Interviewer: The target is a hemerythrin-like domain-containing protein from Chytridiomycetes, possibly just one domain of it: MDPYTNWSATLKSFHDHFRRDLCRLIQEAESLKRKSPKPLLRSTAQYLSYLHTHHTIEDRRIFPFLARKMDVSGFAKDHKQLEKIMEKIEQTCEEEKRKGERCQEEETFDVEGFTKLLKELRDLVFPHMRLEEDLTAPEKMKSLFSPEEMRLMLS

The starting design is an 87-residue minibinder: MKKLSFEEIEEAMNEVLDEFKEELKEIKKSGEDDEERFFRAMIAFAKAFQRIRELIERAEDAEAREKASELADKIKRAMPDEIEELV

Modelled complex:
Amino acid sequence: MDPYTNWSATLKSFHDHFRRDLCRLIQEAESLKRKSPKPLLRSTAQYLSYLHTHHTIEDRRIFPFLARKMDVSGFAKDHKQLEKIMEKIEQTCEEEKRKGERCQEEETFDVEGFTKLLKELRDLVFPHMRLEEDLTAPEKMKSLFSPEEMRLMLS
Amino acid sequence: MKKLSFEEIEEAMNEVLDEFKEELKEIKKSGEDDEERFFRAMIAFAKAFQRIRELIERAEDAEAREKASELADKIKRAMPDEIEELV
């Protein structure tokens, strides 16, 4: 019925999910101590796969719609910057998985370095998600798009 | 607009959630790539959440509205988890 509020709530719900889960991953990394890193690494890889898909949908479906009335080039640039840190974290996850398969678990997992990478991701992606939410708030979207245009994007 | 008790709203919201889960199953079976499936899932979420908000507006009194809003928040937080399982 109110497509502007519905859009904003949908976007924020996905962003809240990503914020909650990244905070949880950071807490797990900070409290890892002598536990196996394997559950943390698996959960991190799953998180990044989902986040990558969210960014791809934004790049391919959402940003082109928004670009009809606003400048979205900053969002796309942010996604490219985020991809670099995400790839670095993914590479770490793969390297540690291969160590485990070779039964060389006595080699140290650099949990401090991994935690730093997760915090770097947080410091880049949280402001990015906030900016998207602010620039697509219901009042701003109502000033740019008709209800019919909003329904077409959500169809 | 017919006003509803919380119990009637709860049942209707659970029906919306069940229909959403069925739609996710159809999306999973579609054979499309991950990106198309997630886009369709995001649209399905937006449609389902709109229906949930409309049910809250039909609450018969403030107590029903508050309980319905709490249930809607729980459902809203769970829906992205359901979509993540498509990956």

Where do they meet?

Designer: The binder's second and third helices cover a mostly helical site. The target offers a largely nonpolar patch around F14, Y50 and I57, bordered by H17, R20, D21, R60 and R61. All structures and binding effects here are inferred by computation, not observed.

Interviewer: The first round replaces the binder's I83, which rests against the target's F14 and Y50 from helix 3. How does I83M look for binding?

Designer: Poor; predicted binding deteriorates, and the binder cannot be placed reliably. Flexible methionine may fit those rings less snugly than branched isoleucine.

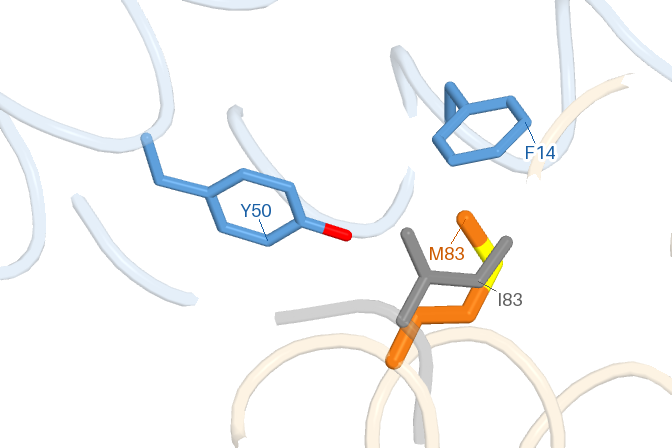
I83M beside the target's F14 and Y50, with the old side chain gray, the new one orange and target residues blue. Each close-up shows one of several predicted models, with close polar atoms joined by dashes; the text counts only contacts that most of the models share.

Interviewer: In helix 2, the binder's I43 touches the target's L154. After I43Y, how well does it bind?

Designer: Probably far less well. Its position becomes uncertain, perhaps because tyrosine is too bulky here.

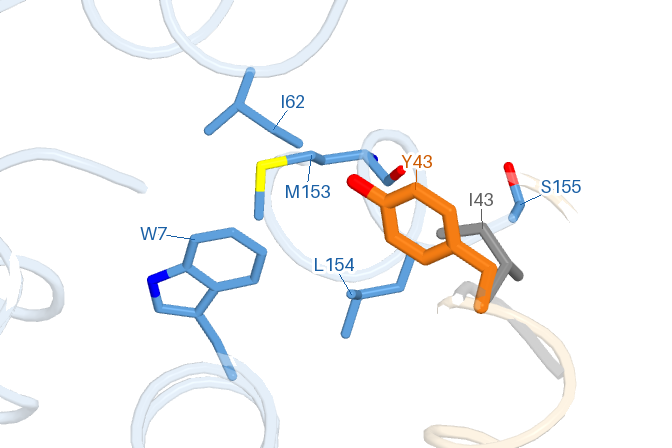
I43Y laid onto the earlier pose, near the target's M153 and L154.

Interviewer: The binder's E84, in helix 3, hydrogen-bonds to the target's H17, touches Y50 and sits near like-charged D21. Is E84V likely to be harmful?

Designer: Yes, likely harmful, with no dependable pose. Valine removes the repulsion but also the hydrogen bond, which may matter more.

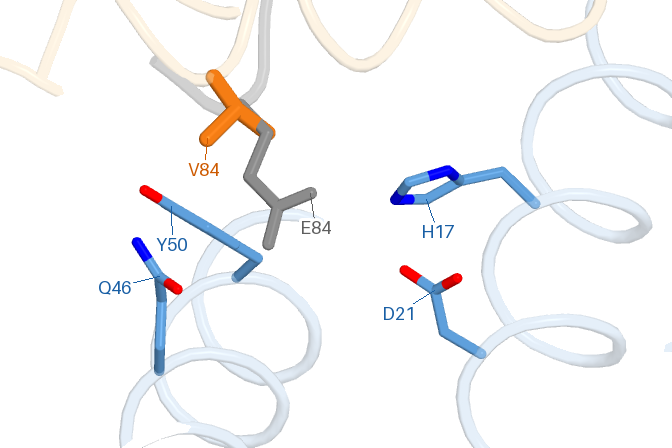
E84V with the target's H17, D21 and Y50.

Interviewer: The binder's M42 reaches from helix 2 to the target's F14 and I62. Does M42E make the association less stable?

Designer: Yes, much less stable by prediction, and no clear arrangement emerges. Burying a charge among nonpolar side chains is probably costly.

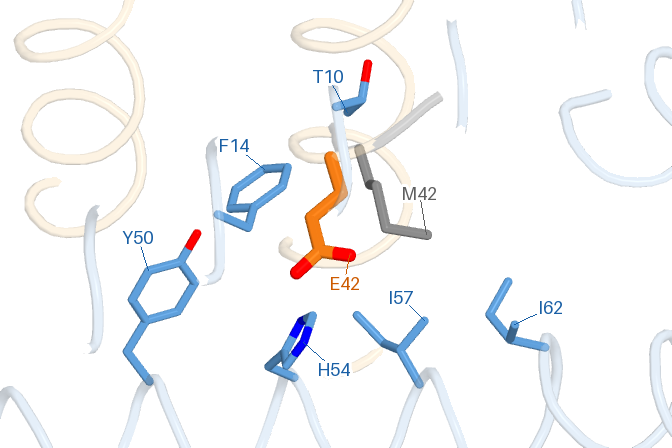
M42E among the target's F14, I57 and I62.

Interviewer: Along that helix, the binder's F45 lies against the target's T10, S13 and F14. How does F45Y look?

Designer: Unfavorable; modelled binding weakens and the pose is doubtful. The added hydroxyl may lack room or a partner.

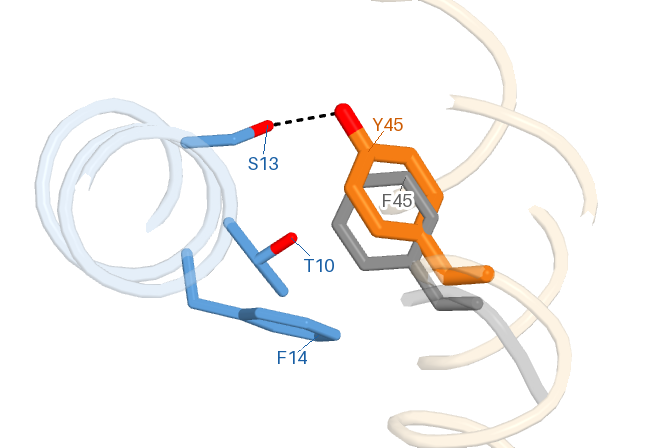
F45Y with the target's T10, S13 and F14.

Interviewer: Early in helix 2, the binder's E35 touches the target's T56 and forms a salt bridge with R60. How well does it bind after E35I?

Designer: Probably about as well as before, so E35 stays. Isoleucine contacts the target's T53 and T56, which may offset the lost bridge.

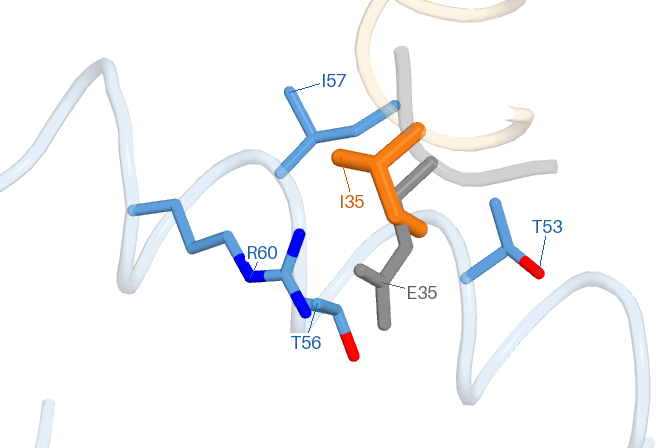
E35I near the target's T53, T56 and R60.

Interviewer: Its neighbor E36 forms a salt bridge with the target's R61. Is E36Y likely to hurt binding?

Designer: Yes, likely very harmful, and the placement is unreliable. Tyrosine cannot balance arginine's charge, so this bridge may be the harder one to spare.

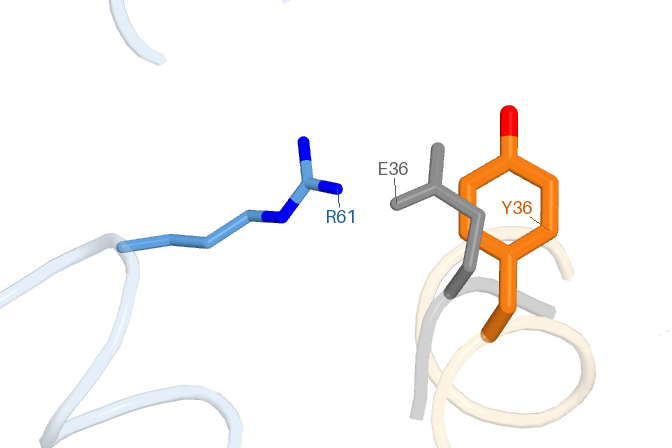
E36Y beside the target's R61.

Interviewer: The binder's K47, in helix 2, only grazes the target's L154. Does K47R destabilize the association?

Designer: Yes, the computed association is less stable, without a trustworthy pose. So faint a contact doesn't explain it.

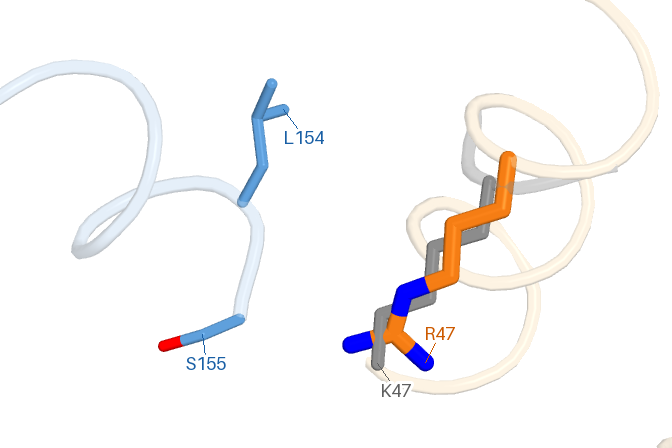
K47R near the target's L154 and S155.

Interviewer: Back to the binder's I43, against the target's L154. How does I43L look?

Designer: Poor; binding is expected to deteriorate, though less than with tyrosine, and the pose is unresolved. Leucine is the same size, so isoleucine's particular shape seems to count.

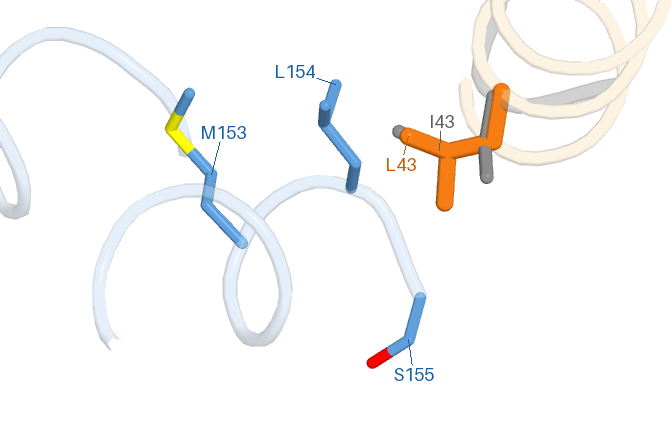
I43L with the target's M153, L154 and S155.

Interviewer: The binder's Q50, in helix 2, touches the target's M1 and makes a backbone hydrogen bond to N6. After Q50F, how well does it bind?

Designer: Probably much less well, with no settled position. A rigid ring may crowd the start of the target's chain.

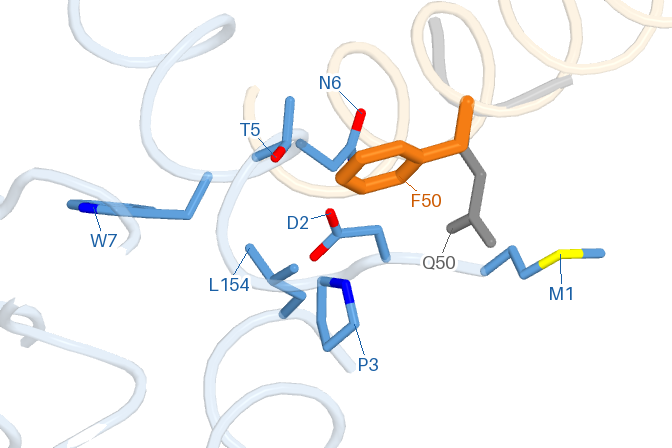
Q50F laid onto the earlier pose, near the target's M1 and N6.

Interviewer: Is Q50R, at that same contact with the target's M1 and N6, likely to be harmful?

Designer: Yes, likely harmful, though milder than phenylalanine. The pose is again uncertain. Both replacements are larger than glutamine, which suggests limited space.

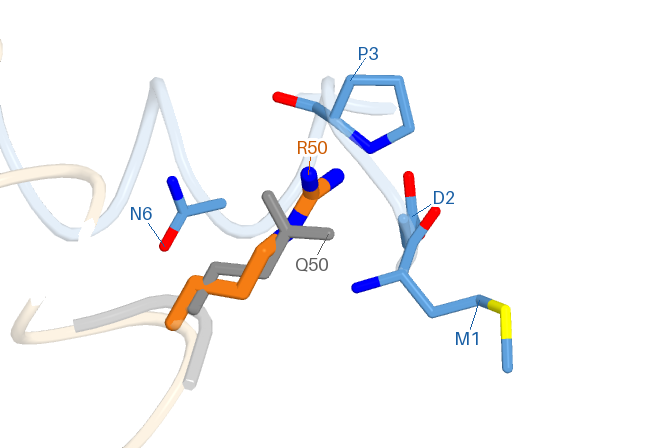
Q50R near the target's M1 and N6.

Interviewer: The binder ends in a loop, where V87 just brushes the target's Y50. Does V87Q make the association less stable?

Designer: No, it is predicted to become far more stable, and this variant becomes the running best. Glutamine lies against the target's S49 and Y50, hydrogen-bonding to S49 and to the backbone of Y50. Its length and amide probably anchor an end that valine left loose.

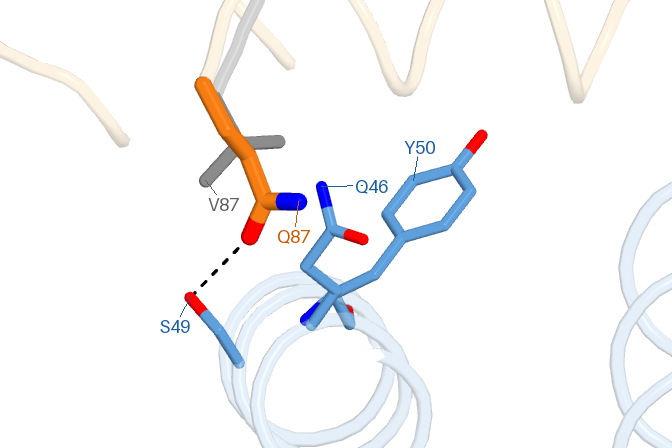
V87Q with the target's Q46, S49 and Y50.

Interviewer: In helix 2, the binder's F38 rests on the target's Y50 and T53. How does F38A look on the running best?

Designer: Very poor; predicted binding falls sharply. Alanine scarcely reaches the target's T53 and I57. The binder's K76 and P80 also lose backbone hydrogen bonds, and P80 leaves the target's F14, so the ring may have been steadying helix 3.

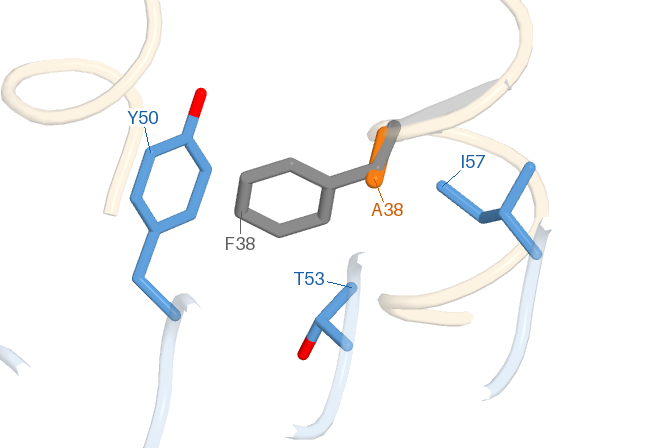
F38A with the target's Y50, T53 and I57.

Interviewer: In helix 3, the binder's P80 touches the target's F14 and H17, with a backbone hydrogen bond to Y50. After P80F, how well does it bind?

Designer: Probably better, and the replacement joins V87Q in the running best. The ring contacts the target's S13, F14 and H17. The binder's R53 gains a hydrogen bond to the target's N6, while its A46 and K76 lose backbone ones and its R77 nears the target's like-charged R20. Fuller aromatic packing presumably outweighs those costs.

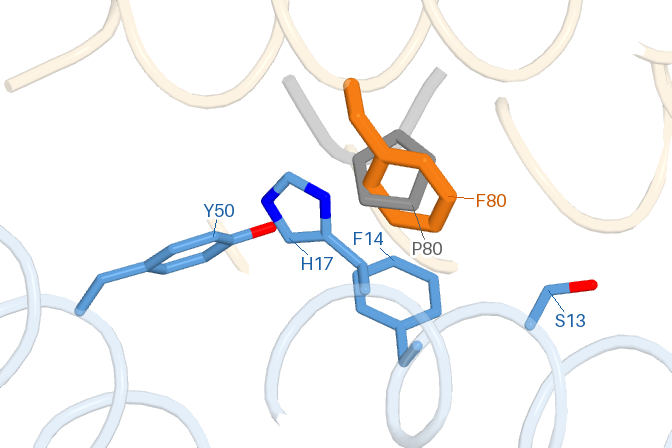
P80F with the target's S13, F14, H17 and Y50.

Interviewer: In this version, the binder's F38 still touches the target's Y50 and T53. Is F38A likely to be harmful here?

Designer: No, likely beneficial, and it enters the running best. Alanine now sits against the target's I57, while the binder's I83 loses contact with Y50. Only P80F separates this from the earlier attempt. Perhaps F80 now supplies the support, and a small residue at 38 lets the helices settle.

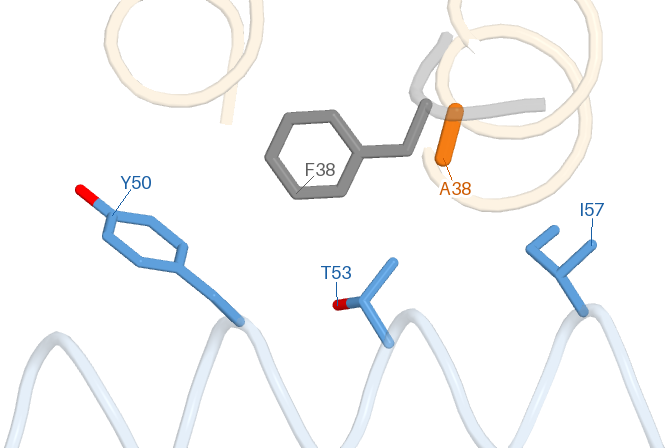
F38A near the target's Y50, T53 and I57.

Interviewer: The binder's E84 still hydrogen-bonds to the target's H17, beside D21 and Y50. Does E84I make the association less stable?

Designer: Yes, the modelled association weakens, so glutamate stays. Isoleucine keeps the Y50 contact but loses the H17 bond, and a new hydrogen bond from the binder's E54 to the target's M1 backbone doesn't compensate. As with valine, the missing polar group is the likely cause.

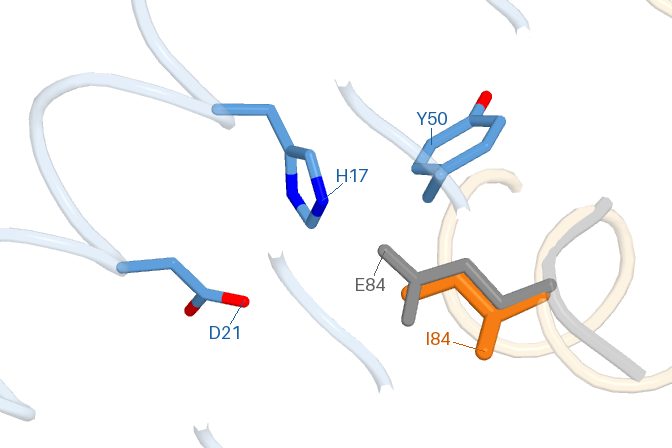
E84I with the target's H17, D21 and Y50.

Interviewer: The binder's I83 now makes only slight contact with the target's F14. How does I83M look in this setting?

Designer: Unremarkable, with predicted binding about unchanged, so isoleucine stays. Methionine meets F14 more fully, and the binder's Q87 gains a hydrogen bond to the target's T53. The replacement may cost less than before because isoleucine now contributes less.

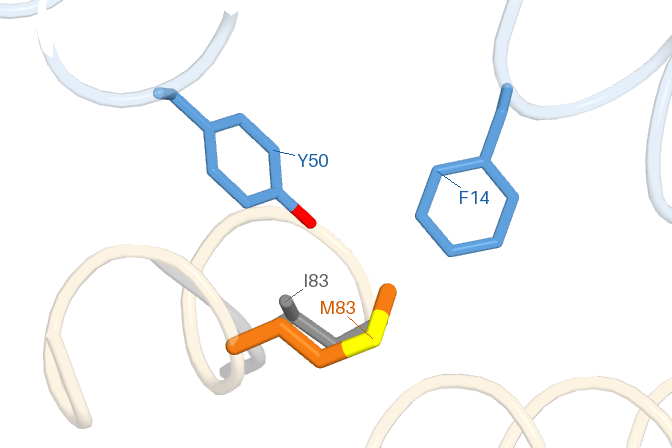
I83M beside the target's F14 and Y50.

Interviewer: Which design comes out best overall?

Designer: The one carrying V87Q, P80F and F38A, with a confidently modelled interface and far better predicted binding than the start: MKKLSFEEIEEAMNEVLDEFKEELKEIKKSGEDDEERAFRAMIAFAKAFQRIRELIERAEDAEAREKASELADKIKRAMFDEIEELQ

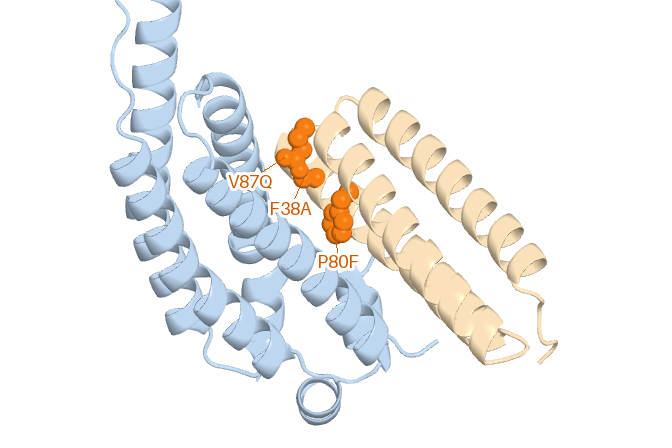
The final complex, with the target pale blue, the binder pale orange and side chains that differ from the start as orange spheres.

Interviewer: What does this target want from a binder?

Designer: The predictions favor a nonpolar center, with the binder's M42, F45 and F80 around the target's F14, and its I43 against L154. Alanine is favored at 38 with F80 present, but phenylalanine is while 80 remains proline.

Around that center, they favor glutamate at binder positions 36 and 84, for the target's R61 and H17, and glutamine at 50 and 87. The latter finishes against the target's Y50 and T53, without its earlier hydrogen bonds. Position 35 tolerates isoleucine, and 83 accepts methionine only in the later setting.

They disfavor a charge at 42, extra bulk at 43 or 50, nonpolar replacements at 84, and even the conservative changes I43L, F45Y and K47R.